Designing a minibinder against a DUF305 domain-containing protein from Pseudomonadota

Target sequence: MSDVNYMRAMIPHHSIAVLTSIQAHIRDPRVRELADDSIEAQVREIAQMKRLIAELEQNPPPQLHPTCLHGCALNQLNGLRSGT

Starting binder: MTKEELLELMKKKMPEEKYEQVKNSPSLVEAIYTHLVHPEFAVDALEENSKNSPRKRALAEEFKRAYEAGDEEKENEVFLKFLMEPN

Co-folded model of the target and the binder:
């Protein structure tokens, strides 16, 4: 499932960046504000990706039923279902 | 673990001035909390962030061992020590 694989690859990169930002010695308050905003956004994205991964693994996107692959296929008139 | 429990642990394990700085930054609290609740994210991040410090590298290895053993208390303690370790 490429959606899950994408998010699983992205979470470690977010974590590395967040920890780097936590440990950075930032002296200018304007830069500190930008770093804090970036940390907040990346942590939120990690949480969002974790929720989506859990949801998709519990409820995987439908795989096309063999009947649908043989043209259910009952898409064949006006009910054509875009398969993927 | 709750954020309240995290704040108590940080108060115990951090110098007072660092604790005050962190507790007054919701983004820092959330970041620390996220990685303690999801230590699988922290393992690789600590390894990457420890490359230039033998002391940080030792802490990252200690964290990984605690994670593999399922020792949450040790995970939390070592993670905070890592964040406090000077370069």
């Amino acid at each position: 499932m490429s959606d899950v694989n994408y998010m699983r690859a992205m979470i470690p990169h977010h974590s590395i960046a967040v920890l780097t930002s936590i440990q950075a010695h930032i002296r200018d308050p304007r830069v500190r504000e930008l770093a804090d905003d970036s940390i907040e956004a990346q942590v939120r994205e990690i949480a969002q990706m974790k929720r989506l991964i859990a949801e998709l693994e519990q409820n995987p996107p439908p795989q096309l039923h063999p009947t649908c692959l043989h043209g259910c296929a009952l898409n064949q008139l006006n009910g054509l279902r875009s398969g993927t | 673990m709750t954020k309240e429990e995290l704040l108590e642990l940080m108060k115990k394990k951090m110098p007072e001035e660092k604790y005050e700085q962190v507790k007054n930054s919701p983004s820092l609290v959330e970041a620390i909390y996220t990685h303690l609740v999801h230590p699988e994210f922290a393992v690789d991040a600590l390894e990457e962030n420890s490359k230039n410090s033998p002391r940080k590298r030792a802490l990252a290895e200690e964290f990984k061992r605690a994670y593999e053993a399922g020792d949450e208390e040790k995970e939390n303690e070592v993670f905070l020590k890592f964040l406090m370790e000077p370069n």

All structures and outcomes here are computed predictions, and none has been confirmed by experiment.

1. Against the target, the Glu30→Gln/Ala45→Leu variant is predicted to perform worse than the running best, here the starting binder. Glu30, on the binder's helix 3, touches target Val43, while Ala45, on helix 4, nestles against target Ser15, Ile16 and Leu19. The variant has no reliable placement. Leucine may crowd that surface, but neither change is tested alone.

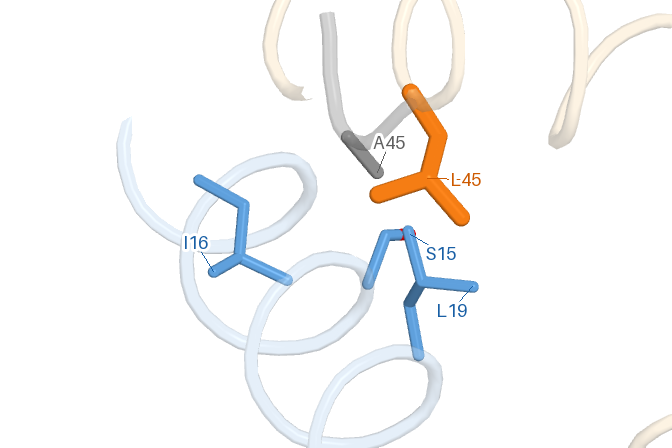
Ala45→Leu beside target Ser15, Ile16 and Leu19, with the old side chain gray, the new one orange and target residues blue. The close-ups each come from a single predicted structure, whose polar contacts are dashed; the discussion ignores those that don't recur across predictions.

2. For Phe41→Tyr/Asp44→Glu, predicted binding is level with the running best, which stays in place. Tyrosine keeps the aromatic ring on helix 4 and its contacts with target Ile11, Ile46 and Lys50. Asp44 has no steady partner, and the longer glutamate only grazes target Pro12.

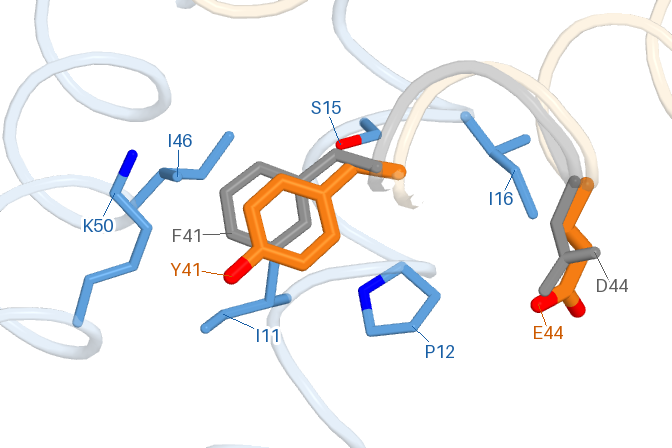
Phe41→Tyr/Asp44→Glu with target Ile11, Pro12, Ile46 and Lys50.

3. In silico, the affinity of Ser27→Asp/Ala31→Arg/Glu40→Leu/Leu83→Phe declines relative to the running best, and the pose becomes uncertain. Originally, Ser27 lies against target Ile39 and Glu40, Ala31 and Leu83 meet target Ile22, and the binder's Glu40 forms a salt bridge with target Lys50. Removing that charge pair, adding bulk and placing an acid near another could each contribute.

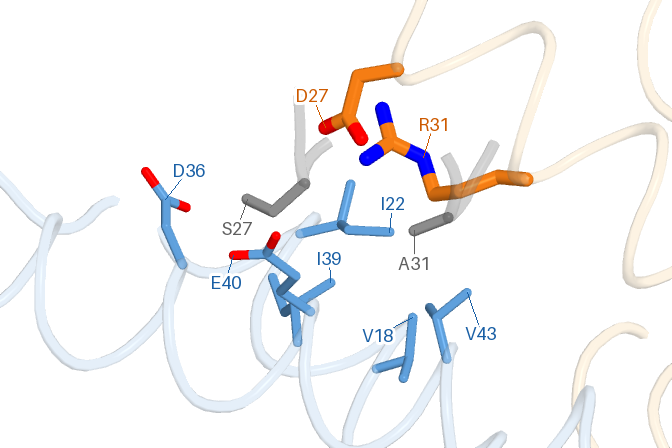
Ala31→Arg and Ser27→Asp near target Ile22, Asp36, Ile39 and Glu40.

4. Following Ser25→Pro/His35→Asn, the binder is expected to bind more weakly, and no dependable complex emerges. Loop residue Ser25 only brushes target Asp36, but His35 on helix 3 hydrogen-bonds to target Ser15 and rests against Val18. Asparagine may be too short to do both jobs, or proline may distort the loop.

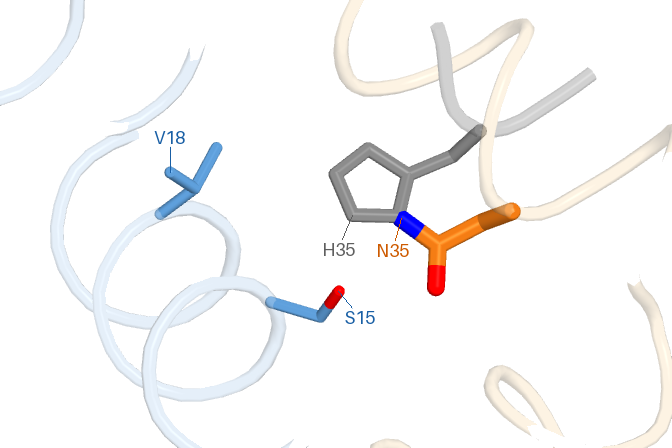
His35→Asn beside target Ser15 and Val18.

5. The Leu28→Val/Lys56→Glu/Phe82→Tyr/Leu83→Pro variant performs worse than the running best in the prediction, with no settled pose. Both original leucines touch target Ile22, while Lys56 hydrogen-bonds to target Gln23 and Phe82 leans on it. Valine has less reach, glutamate cannot donate lysine's hydrogen bond, and proline may disrupt helix 6; their effects cannot be separated.

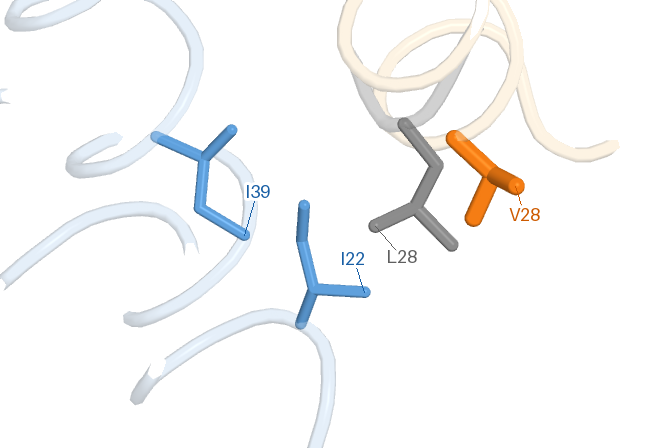
Leu28→Val overlaid on the earlier pose, with target Ile22 and Ile39.

6. For Gln21→Ser/Ile32→Phe/His38→Lys/Phe41→Tyr, the computed result is a loss in binding, and the placement is unreliable. Gln21 and Ile32 have no steady target contacts at this stage, whereas loop residue His38 hydrogen-bonds to target Lys50. A lysine there could repel that partner. Tyr41 is a weaker suspect, having been tolerated in variant 2.

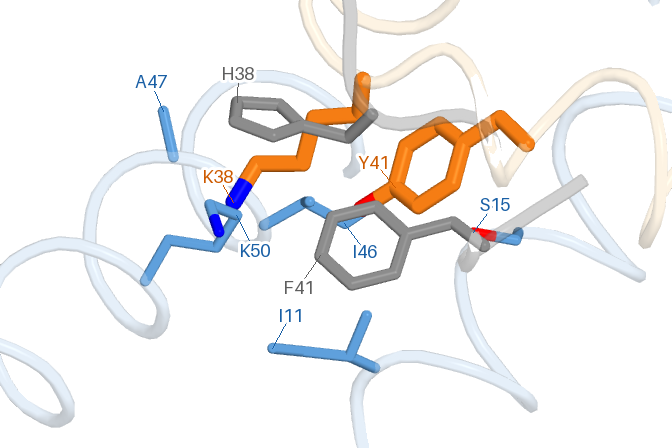
Phe41→Tyr and His38→Lys overlaid on the earlier pose, with target Ile11, Ile46 and Lys50.

7. With Ser27→Glu/Leu28→Met/Phe41→Glu/Ala45→Trp, modelled affinity falls below the running best, and the binder finds no clear position. The original residues touch both the target's Ile22/Ile39 region and its Ile11-to-Leu19 stretch. As in variant 1, a larger residue replaces Ala45, suggesting limited room, though three other changes cloud the inference.

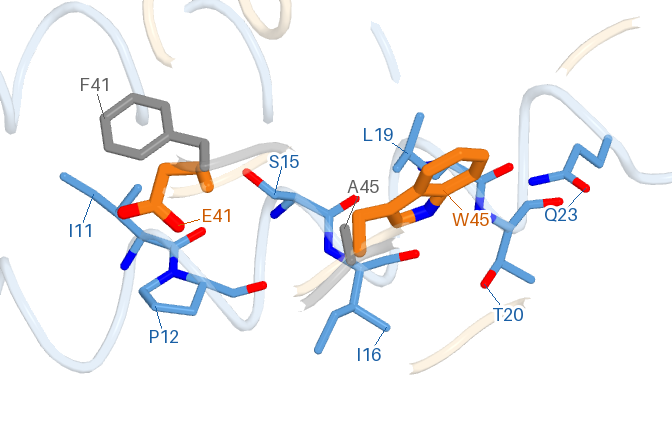
Ala45→Trp and Phe41→Glu overlaid on the earlier pose, with target Ile11, Ser15, Ile16 and Leu19.

8. Following Ala31→Met, the binder is predicted to bind more weakly, without a trustworthy pose. Alanine's methyl group sits against target Ile22. Methionine is also nonpolar, so this isolated change points to size as the likely problem.

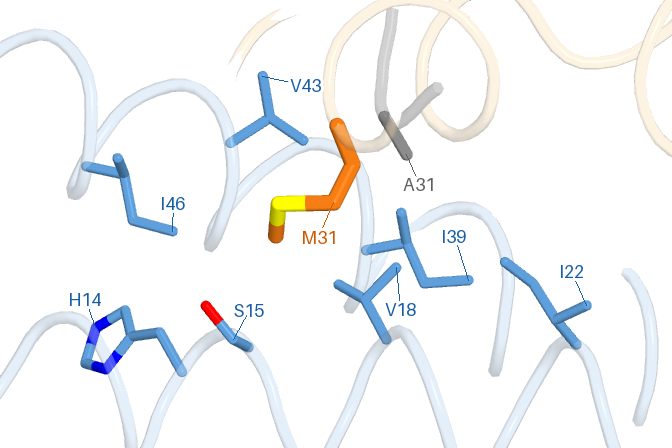
Ala31→Met among target Val18, Ile22, Ile39 and Val43.

9. The Glu30→Leu/Phe82→His variant is predicted to perform on par with the running best and is not kept. Leu30 retains the contact with target Val43, and His82 replaces ring packing on target Gln23 with a hydrogen bond. Elsewhere, His35 reaches target Leu19, but the binder's Glu40 loses its bridge to target Lys50. These gains and losses may cancel.

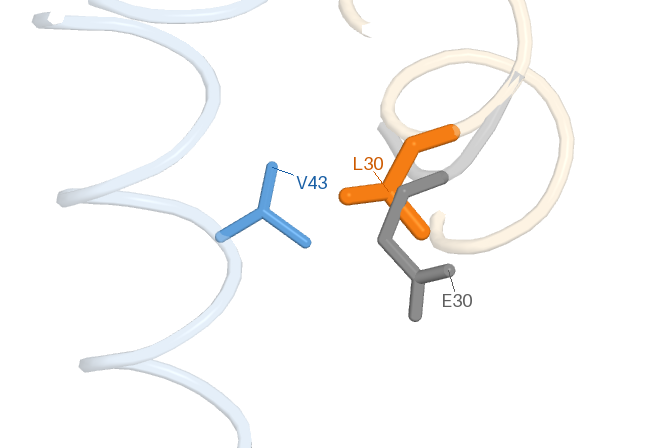
Glu30→Leu beside target Val43.

10. For Ala31→Glu, predicted binding shows a loss relative to the running best, and the docking is uncertain. Glutamate brings both bulk and charge to alanine's spot beside target Ile22. Arginine, methionine and glutamate have now all appeared here in weaker variants, consistent with a space too tight for long side chains.

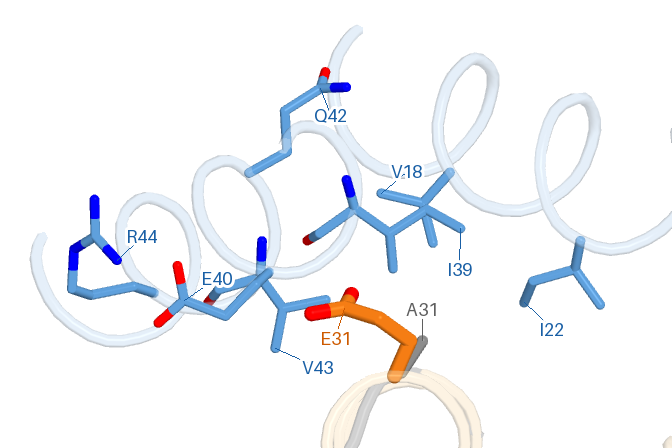
Ala31→Glu overlaid on the earlier pose, with target Val18, Ile22, Ile39 and Val43.

11. In silico, Leu28→Met improves affinity and becomes the running best. Methionine keeps this helix 3 position against target Ile22. The binder's Ser27 gains a hydrogen bond to the backbone of target Asp36, while Ala31 loosens from target Ile22 and Ala45 from target Leu19. The flexible, unbranched side chain may let the helix settle differently, a benefit apparently masked in variant 7.

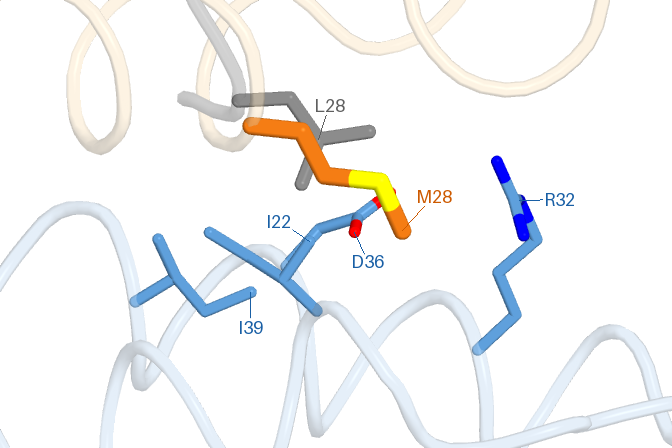
Leu28→Met with target Ile22, Arg32, Asp36 and Ile39.

12. Following Lys18→Ile/Phe41→Asp, the binder is expected to bind far more weakly than the running best, and no credible pose remains. Lys18, on helix 2, has no steady target contact. Aspartate removes the ring lying against target Ile11, Ile46 and Lys50, packing on which this particular design may depend.

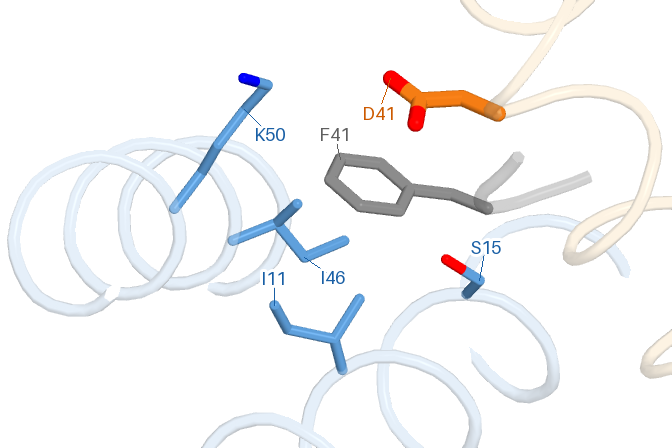
Phe41→Asp overlaid on the earlier pose, with target Ile11, Ile46 and Lys50.

13. The Ser25→Lys/Phe41→Lys variant is predicted to perform far worse than the running best, with its placement unresolved. It replaces Ser25, which now hydrogen-bonds to target Asp36, and swaps the ring at 41 for a positive charge near target Lys50. Either could be costly.

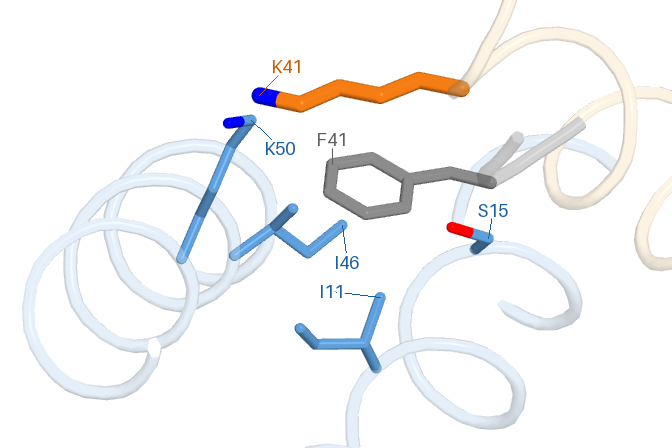
Phe41→Lys overlaid on the earlier pose, with target Ile11, Ile46 and Lys50.

14. For Lys18→Ile/Ala31→Gly/Asn49→Ile/Glu85→Phe, the predicted result is a large gain in binding, and all four changes carry forward. Ile18 now meets target His25. On helix 4, position 49 trades a hydrogen bond to target Thr20 for nonpolar contact with target Ile16 and Leu19. Gly31, like alanine, only skims the target, and Phe85 lightly touches target Gln23 and His25. Elsewhere, Gln21 hydrogen-bonds to target His25 and His35 settles against target Val18 and Leu19, while Thr34 and Leu83 lose contact with target Val43 and Gln23, respectively. Better nonpolar coverage is a plausible cause, but no single change can take the credit.

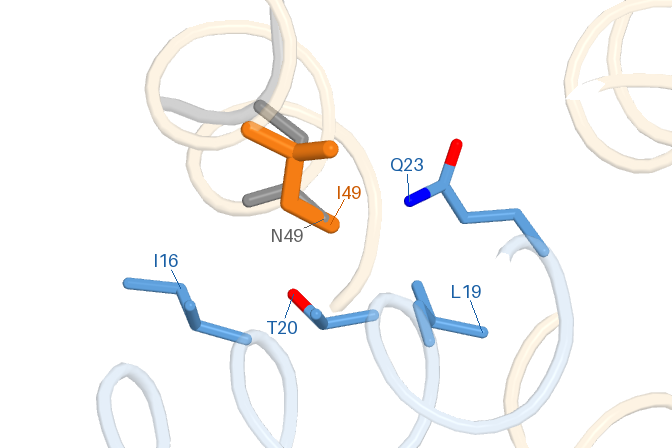
Asn49→Ile with target Ile16, Leu19, Thr20 and Gln23.

15. With Ser27→Ala/Phe41→Asp, computed affinity improves, giving a new running best. Ala27 gives up serine's hydrogen bonds to target Asp36 and its contact with target Glu40, but stays against Asp36 and Ile39. Asp41 exchanges ring packing for a salt bridge with target Lys50. His38 now hydrogen-bonds to that lysine, while Gln21 loses its bond to target His25. Ile18 and Asp41 fared badly together in variant 12, so context matters: perhaps the intervening changes hold the binder well enough to spare the ring.

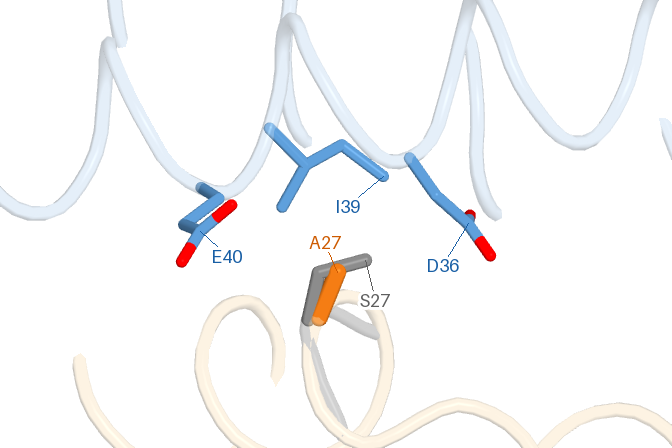
Ser27→Ala beside target Asp36, Ile39 and Glu40.

16. Following Ile49→Leu/Phe82→Trp, the binder is predicted to bind more weakly than the running best. Leu49 keeps target Ile16 and Leu19 but loses Gln23, which Ile49 has come to touch. Trp82 presses against target Leu19 and Gln23 and adds a backbone hydrogen bond to the latter. However, target His25 loses its contact with Ile18 and its backbone hydrogen bonds with Leu83 and Met84. The larger ring may gain local contact by displacing the binder from that loop.

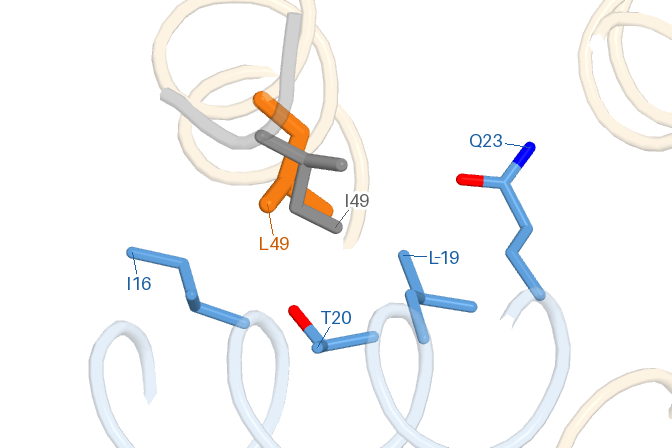
Ile49→Leu with target Ile16, Leu19, Thr20 and Gln23.

17. The Gln21→Leu/Ala27→Asp/Phe79→Leu/Met84→Phe variant is predicted to perform far worse than the running best and has no convincing pose. Leucine cannot make Gln21's hydrogen bond to the backbone of target Ile26. The variant also removes Phe79's ring from target Leu19, alters a residue whose backbone binds target His25, and puts an acid beside target Asp36. Repulsion at 27 would fit variants 3 and 7 too, but is never isolated.

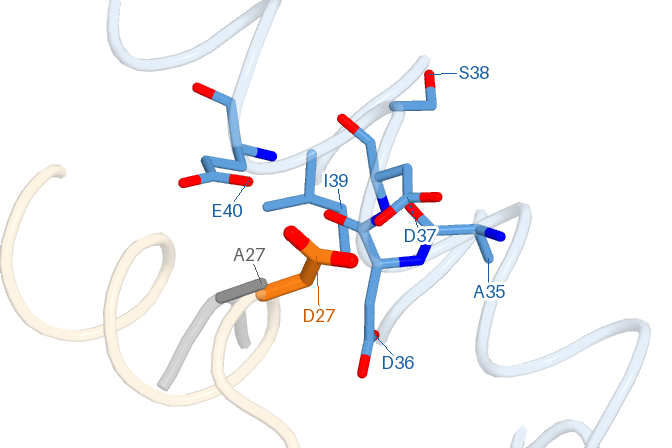
Ala27→Asp overlaid on the earlier pose, with target Asp36, Ile39 and Glu40.

The best design overall is variant 15, which carries Lys18→Ile/Ser27→Ala/Leu28→Met/Ala31→Gly/Phe41→Asp/Asn49→Ile/Glu85→Phe. It has a confidently modelled interface and is predicted to bind far better than the starting binder.

Final binder: MTKEELLELMKKKMPEEIYEQVKNSPAMVEGIYTHLVHPEDAVDALEEISKNSPRKRALAEEFKRAYEAGDEEKENEVFLKFLMFPN

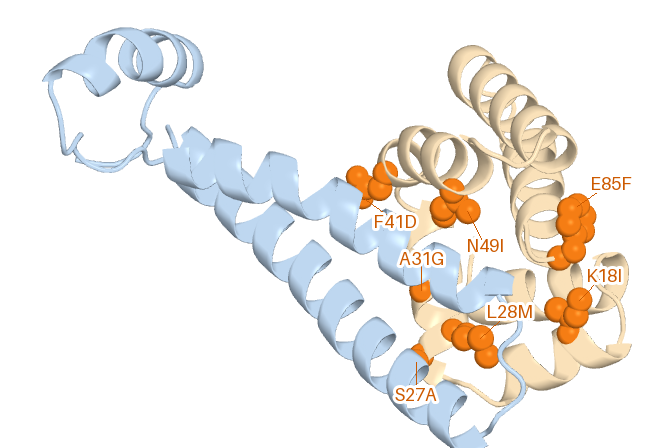
The final complex, with the target pale blue, the binder pale orange and side chains that differ from the start as orange spheres.

The predictions favor nonpolar coverage of the target's Ile16, Leu19 and Ile22, supplied by binder Ile49, Phe79, Met28, Ile32 and Leu83. Methionine at 28 is the one gain shown by a single change. Binder positions 27, 31 and 45 appear to suit small residues, with the firmest evidence at 31.

Polar partners complete the modelled interface. Binder His35 bonds to target Ser15, Ser25 to target Asp36, and Lys56 to target Gln23. Target Lys50 is met by binder His38, Glu40 and Asp41, although aspartate at 41 is favored only alongside the later changes; earlier designs fare better with an aromatic ring. The target's His25-to-Arg27 loop is held by binder Glu17, Ile18, Gln21 and the backbone at 83 and 84.

The predictions argue against long side chains at binder position 31 and, more tentatively, against bulk at 45, acids at 27, lysines facing target Lys50, and changes that loosen the hold on target His25.